Reading a minibinder's interface with YafP

Our starting design is a 71-residue minibinder that lays three helices against the putative N-acetyltransferase YafP from Planctomycetota. The structures and outcomes that follow all come from computation, never from an assay.

Target sequence: MNPAAPLQLRPFRPEDAGACLSLFRDCVHRINARDYTQQQLDAWAPATIDQEAWRARFDDRFAYVVVEGDRVVGFTDMTRGGHLDRLFVSADHQGRGIARRLVETLLDDAAANGIDEITTDASLTAKPFFERMGFNVMREQSVECRGVHLTNYPMRRVPNNDLG

Starting design: SELSPAEREREYKRAAFAFLNEMQAAGKLDGMNAFEIAQLAQKEFEFEDEEQKEFFGMFLFEWIFEYFANQ

Predicted complex (target, then binder):
Amino acid sequence: MNPAAPLQLRPFRPEDAGACLSLFRDCVHRINARDYTQQQLDAWAPATIDQEAWRARFDDRFAYVVVEGDRVVGFTDMTRGGHLDRLFVSADHQGRGIARRLVETLLDDAAANGIDEITTDASLTAKPFFERMGFNVMREQSVECRGVHLTNYPMRRVPNNDLG
Amino acid sequence: SELSPAEREREYKRAAFAFLNEMQAAGKLDGMNAFEIAQLAQKEFEFEDEEQKEFFGMFLFEWIFEYFANQ
């Protein structure tokens, strides 16, 4: 086993979109392929994975990748309005600070661009990580006329203006 | 008054994640692999329109990725 190649964080480039999608597909491939036919996989995966729609989702956003050599092992994006949309790290690279570095870079961009608040819609699994990054769950108040109490975690954080 | 395409997408993500978070919190996903979760979610989620259905798969993948990546 060679020592791991250095992890490098850099801005997303359009040519990275395929590798980011491949990171996604690795989850499906690694978790499910042993128990399912190719026909079952194709019926599920193709309807969900439109490469052009996937690529277009990165348009006009702050977006970053972490690479190990030439391999994308993590990525994130945030809208120009400060909504952190995606944050994904390879299952093989957990516990190496990749998600933290990606979020910290987005926080730097928010501060540099005058974005007053960063939001995200966290999964139940991701919520503790975002709390450690200083995000707080937003509370639903007084929307019972049309409001629905949802078990999701809209979270917010004021951008870090004192970056060291 | 009308939601922009981006605003509708965020609402679709919120609806998908809320459903899956509730299933997870209730223990209904315990022991399931990603395809079992996807099949259950596709079967049980009540789509309000065809556009929501078209987006659901993508947000389902995103949620499942996070779910298993942190296990």

The binder's first helix runs past target Asp85, Asp121 and residues 122 to 125 and 150 to 153. Its second meets target Ile31, Tyr36 and Trp44, and its third lies against target Phe24, Cys27, Val28 and Phe88. Each candidate makes changes to the incumbent, the best binder so far.

Q: With lysine 13 to arginine and phenylalanine 68 to leucine, does the binder gain or lose predicted affinity?

A: It loses predicted affinity. Binder Lys13 forms a salt bridge with target Asp85, and binder Phe68 rests on target Ile31. Both changes are chemically mild, yet the candidate has no reliable pose to show which matters.

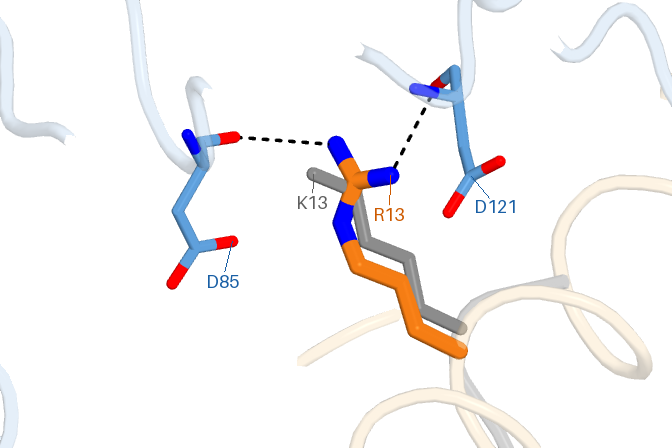
Lysine 13 to arginine near target Asp85 and Asp121, with the old side chain gray, the new one orange and target residues blue. Here and below, any dashes link polar atoms that lie close in one sampled model; the text counts only contacts that most of the models share.

Q: Would you expect lysine 13 to arginine with phenylalanine 61 to asparagine to make a better or a worse binder?

A: A far worse one, by prediction. Binder Phe61 sits among target Phe24, Val28, Trp44, Ala45, Thr48 and Ile49. No dependable pose emerges, but a small amide plausibly suits this greasy patch poorly.

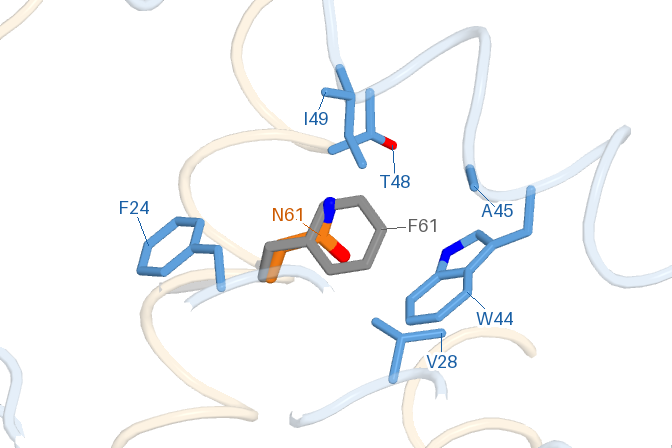
Phenylalanine 61 to asparagine, overlaid on the incumbent's pose, near target Phe24, Val28 and Trp44.

Q: Is the candidate with asparagine 33 to isoleucine and phenylalanine 61 to tyrosine predicted to be stronger?

A: No, it is predicted to be much weaker, and its placement is uncertain. Isoleucine cannot keep binder Asn33's hydrogen bond to target Tyr36, while tyrosine may push a hydroxyl into the nonpolar patch.

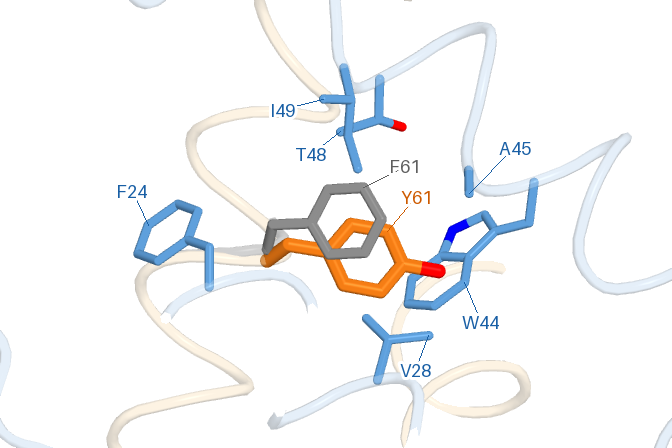
Phenylalanine 61 to tyrosine, overlaid on the incumbent's pose, near target Phe24, Val28 and Trp44.

Q: After phenylalanine 55 to tryptophan and phenylalanine 65 to isoleucine, how well is the binder expected to bind?

A: Probably better than before. Binder Trp55 lies against target Arg57, where phenylalanine had no steady partner. Binder Ile65 keeps target Cys27 and Phe88 and trades Leu23 and Val89 for Phe24 and Val28. A compact branched side chain may fit this pocket better, though either change could be responsible. Both carry forward into the new incumbent.

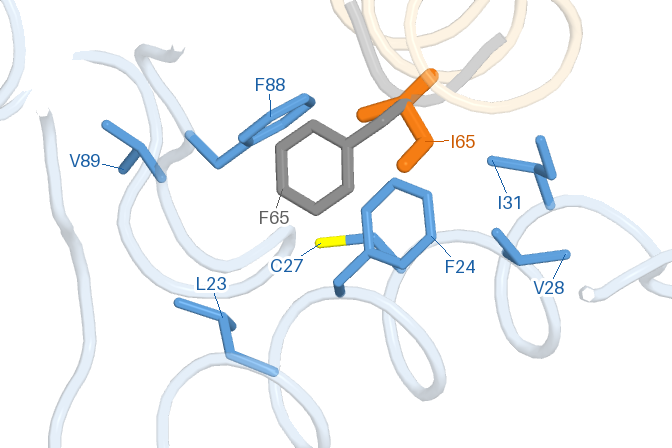
Phenylalanine 65 to isoleucine among target Phe24, Cys27, Val28 and Phe88.

Q: Evaluate arginine 10 to glutamine, asparagine 21 to histidine and isoleucine 65 to glycine: better, worse or equivalent in prediction?

A: Far worse in prediction, with no trustworthy pose. Glutamine cannot keep binder Arg10's salt bridge to target Asp121, histidine may disturb binder Asn21's hydrogen bonds to the backbone of target Ala122 and Leu124, and glycine leaves nothing to fill the pocket.

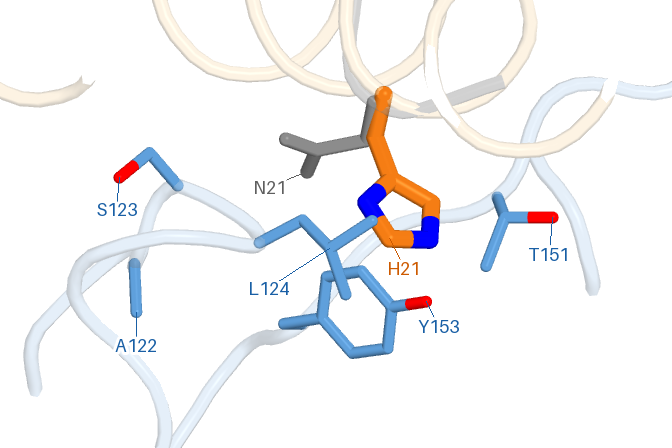
Asparagine 21 to histidine, overlaid on the incumbent's pose, near target Ala122, Leu124 and Tyr153.

Q: Do glutamine 24 to glutamate and isoleucine 65 to tyrosine raise or lower predicted affinity?

A: They lower it sharply. Binder Glu24 keeps glutamine's contacts with target Leu124 and Thr125. Binder Tyr65 hydrogen bonds to the backbone of target Val89 but leaves Phe24 and Val28. The lost packing may outweigh the new bond, although the charge added at binder position 24 could also count.

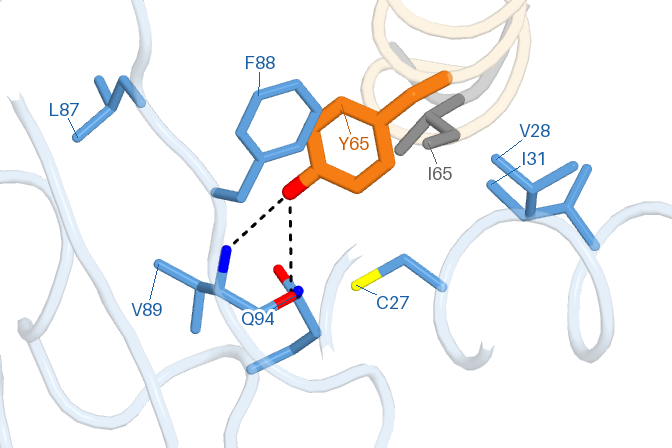
Isoleucine 65 to tyrosine near target Cys27, Phe88 and Val89.

Q: Should we expect a better or a worse binder from glutamate 22 to glycine with isoleucine 64 to methionine?

A: A better one, by prediction. Binder position 22 gives up a hydrogen bond to target Thr151, yet the backbone of binder Ala18 now bonds to that residue, and binder Met23 reaches target Val148. Removing the side chain may let the helix settle closer. Meanwhile, binder position 64 shifts from target Trp44 to Ile31. The credit cannot be divided, and both changes join the incumbent.

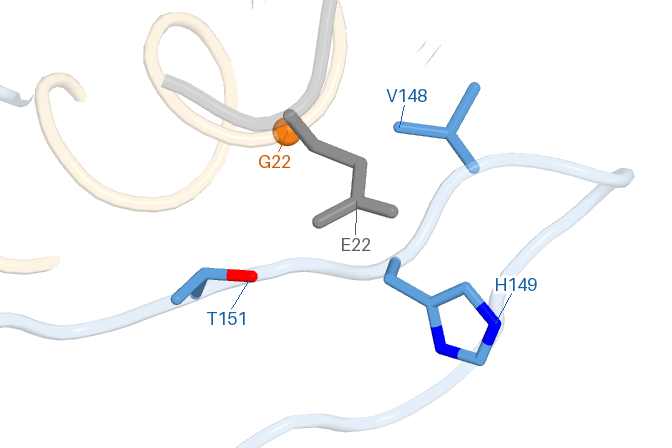
Glutamate 22 to glycine beside target Val148, His149 and Thr151.

Q: Do alanine 34 to asparagine and isoleucine 65 to glutamate give a stronger predicted binder?

A: No, the prediction is far weaker and the pose unresolved. Binder Ala34 nestles against target Ile31 and Tyr36, where asparagine may be too large. Glutamate would put a charge in the nonpolar pocket, which is usually costly.

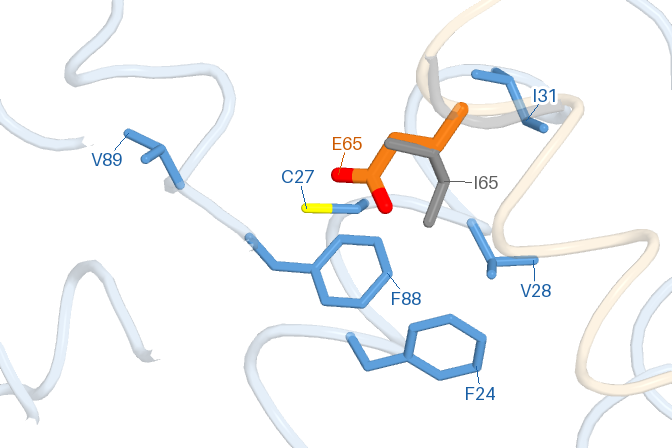
Isoleucine 65 to glutamate, overlaid on the incumbent's pose, near target Phe24, Cys27 and Phe88.

Q: After methionine 58 to leucine and leucine 60 to tyrosine, what binding do you expect?

A: Probably about the same as before. Binder Leu58 keeps target Phe24 and exchanges Ile49 and Trp54 for Thr48. Binder Tyr60 finds target Trp44, where leucine had no lasting contact. Extra contact need not bring a predicted gain, and the incumbent stays.

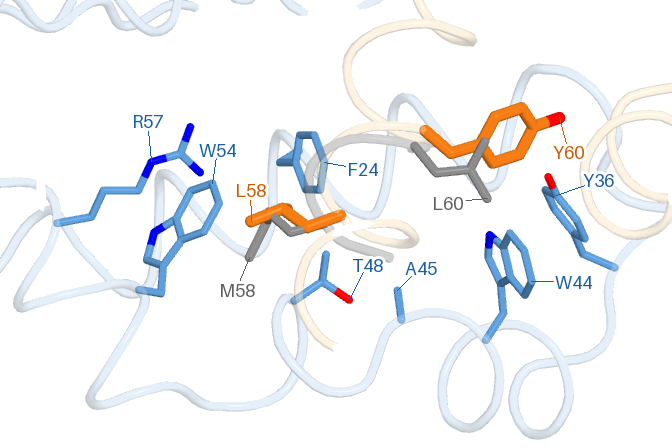
Methionine 58 to leucine and leucine 60 to tyrosine near target Phe24, Trp44 and Thr48.

Q: How would you rate asparagine 21 to aspartate, glycine 22 to glutamate and methionine 58 to aspartate?

A: As a far worse predicted binder, with no settled pose. Aspartate lacks the side-chain donor that binder Asn21 can offer the target backbone, and it should suit binder Met58's neighbours, target Phe24, Ile49 and Trp54, poorly. The restored glutamate adds yet another negative charge.

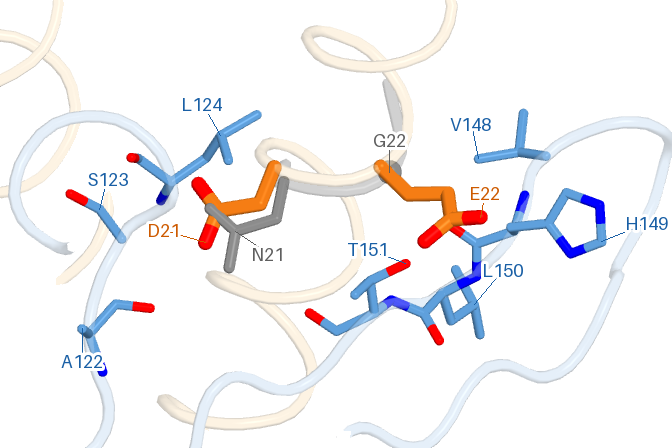
Asparagine 21 to aspartate and glycine 22 to glutamate, overlaid on the incumbent's pose, near target Ala122, Leu124 and Thr151.

Q: With asparagine 33 to aspartate and isoleucine 65 to arginine, is predicted affinity gained or lost?

A: It is lost. Binder Asp33 moves from target Asp35 to hydrogen bond with Tyr36. Binder Arg65 bonds to the backbone of target Leu23, Phe24 and Val89 but no longer packs against Phe24 or Val28. Polar bonds may not repay the cost of burying a charge.

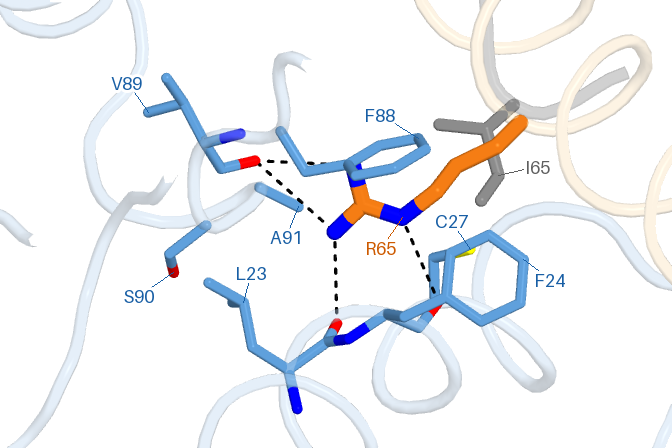
Isoleucine 65 to arginine near target Leu23, Phe24 and Val89.

Q: Could you judge whether asparagine 33 to tyrosine, phenylalanine 61 to lysine and glutamate 62 to alanine make a better or a worse predicted binder?

A: A much worse one, which cannot be placed with confidence. Binder position 33 grows bulkier beside target Asp35, lysine replaces the ring against target Val28, Trp44 and Ala45, and alanine cannot keep binder Glu62's salt bridge to target Arg57. Any of these could contribute.

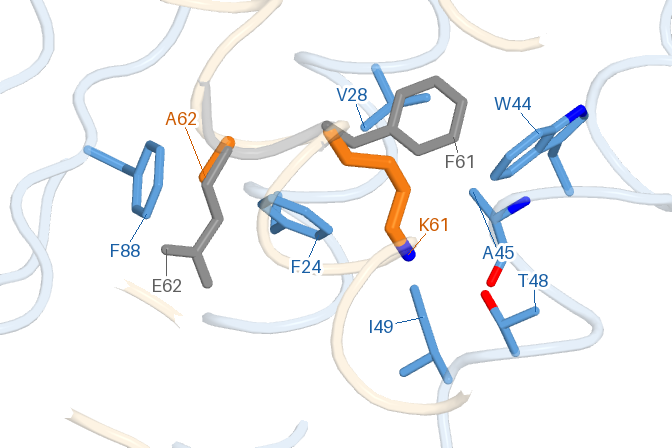
Phenylalanine 61 to lysine and glutamate 62 to alanine, overlaid on the incumbent's pose, near target Phe24, Trp44 and Phe88.

Q: Is the binder predicted to be stronger with phenylalanine 61 to asparagine, methionine 64 to isoleucine and isoleucine 65 to phenylalanine?

A: No, far weaker. Binder Asn61 touches target Phe24 but gives up Val28, Trp44 and Ala45. The other changes restore starting residues: binder Ile64 loses target Ile31, and binder Phe65 withdraws from target Phe24 and Val28. Thinner packing along this helix is the likely cause.

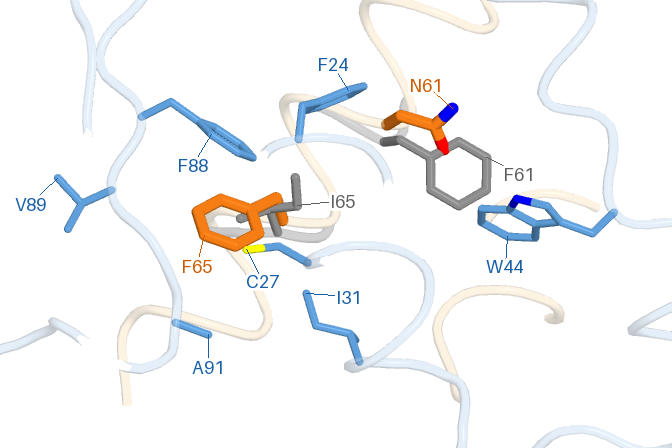
Isoleucine 65 to phenylalanine and phenylalanine 61 to asparagine near target Phe24, Cys27 and Phe88.

Q: After glutamine 24 to arginine, phenylalanine 61 to isoleucine and isoleucine 65 to arginine, how well should it bind?

A: Probably far less well, and no credible pose appears. Binder Gln24's hydrogen bond to target Thr125 is at risk, the pocket again faces a charge, and isoleucine may cover less of target Trp44 than a flat ring does.

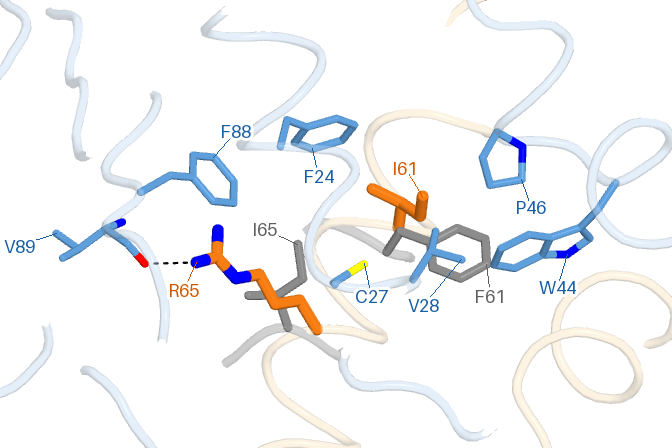
Phenylalanine 61 to isoleucine and isoleucine 65 to arginine near target Phe24, Trp44 and Phe88.

Q: Evaluate alanine 18 to threonine, glutamine 24 to asparagine and glutamate 66 to glutamine: is the prediction better, worse or equivalent?

A: Far worse. Binder Thr18 bonds to target Asn152 but loses alanine's packing on Leu150 and backbone bond to Thr151. The shorter binder Asn24 loses target Thr125 and only grazes Leu124. Binder Gln66 keeps target Ser123 and adds Thr125 and Ala126, apparently too little to offset a loosened first helix.

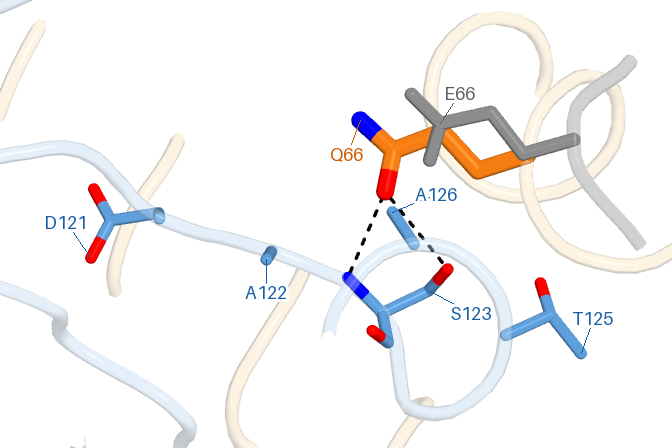
Glutamate 66 to glutamine near target Ser123, Thr125 and Ala126.

Q: With glutamate 9 to leucine, arginine 14 to lysine and alanine 25 to arginine, does predicted affinity rise or fall?

A: It rises. Binder Arg25 forms a salt bridge with target Glu140, where alanine only brushed Leu124. Binder Lys14 lies against target Asp121 and Asn152 without arginine's salt bridge, and binder position 9 remains marginal near target Arg57. The new charge pair is a plausible cause, but it is not tested alone. All three changes enter the incumbent.

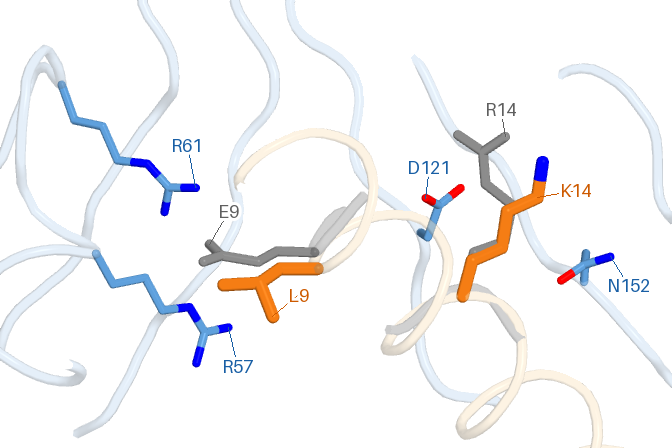
Arginine 14 to lysine and glutamate 9 to leucine near target Arg57, Asp121 and Asn152.

Q: Do you expect lysine 14 to tyrosine with phenylalanine 35 to aspartate to make a better or a worse binder?

A: A far worse one, by prediction, with its position in doubt. Tyrosine removes a positive charge beside target Asp121, and aspartate can hardly replace binder Phe35's ring against target Tyr36, Gln40 and Trp44.

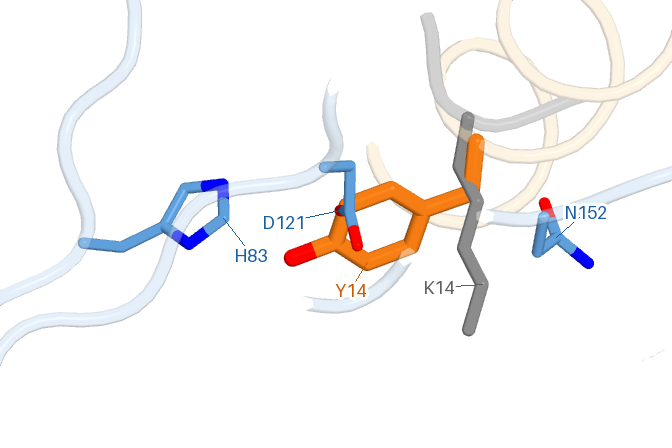
Lysine 14 to tyrosine, overlaid on the incumbent's pose, near target His83, Asp121 and Asn152.

Q: Are alanine 18 to arginine and phenylalanine 59 to aspartate predicted to strengthen binding?

A: No, they are predicted to weaken it greatly, leaving no reliable pose. Arginine may not fit where binder Ala18 meets target Leu150 and Thr151. Binder Phe59 scarcely reaches target Arg57, so its replacement might instead unsettle the binder's own fold.

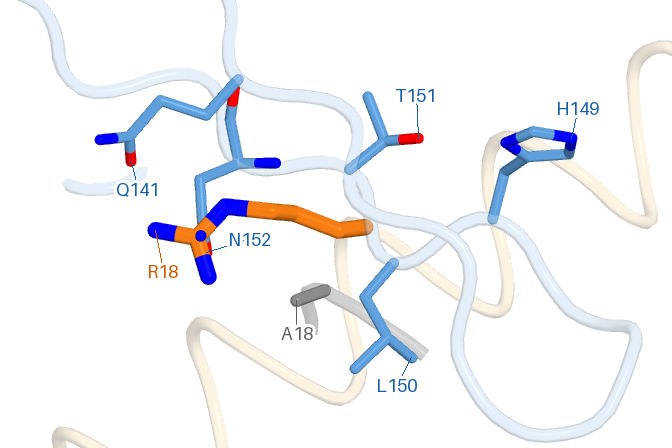
Alanine 18 to arginine, overlaid on the incumbent's pose, near target Leu150, Thr151 and Asn152.

Q: After glutamine 24 to phenylalanine, glutamine 39 to isoleucine and glutamine 42 to phenylalanine, what binding is expected?

A: Probably much weaker than before, with no convincing pose. Phenylalanine cannot reproduce binder Gln24's hydrogen bond to target Thr125. Binder Gln39 and Gln42 already rest on target Trp44, and the contacts do not tell us whether greasier replacements hurt there.

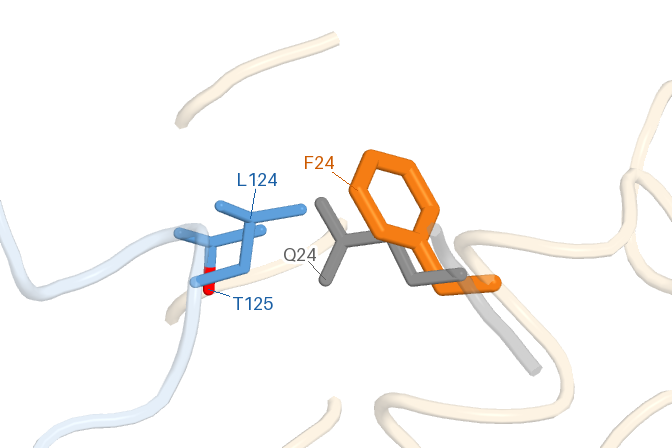
Glutamine 24 to phenylalanine beside target Leu124 and Thr125.

The best design is the incumbent we now hold, with a confidently modelled interface and far better predicted binding than the start. It differs by Leu9, Lys14, Gly22, Arg25, Trp55, Met64 and Ile65.

Final design: SELSPAERLREYKKAAFAFLNGMQRAGKLDGMNAFEIAQLAQKEFEFEDEEQKEWFGMFLFEWMIEYFANQ

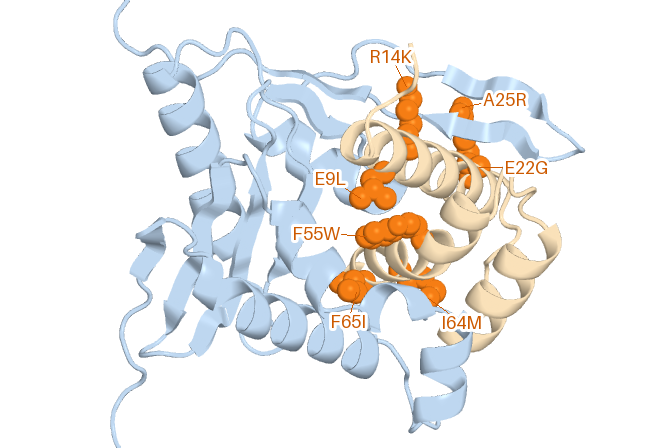
The whole final complex, with the target pale blue, the binder pale orange and side chains that differ from the start as orange spheres.

What does this target want? Every candidate combines changes, so single positions are judged by inference. The predictions favor nonpolar packing from the binder's third helix: Phe61 against target Val28, Trp44 and Ala45, Ile65 among target Phe24, Cys27, Ile31 and Phe88, and methionine or leucine at position 58. On the second helix, they favor keeping Ala34 small and Phe35 aromatic.

Along the first helix, they favor small binder residues at 18 and 22, with the amides of Asn21 and Gln24 bonding to the target backbone and Thr125. Charges sit best beside opposite charges: binder Arg10, Lys13, Arg25 and Glu62 pair with target Asp121, Asp85, Glu140 and Arg57, respectively.

The predictions argue against charged or polar side chains at binder positions 58, 61 and 65, against bulk at 18, and against trading snug nonpolar packing for extra hydrogen bonds.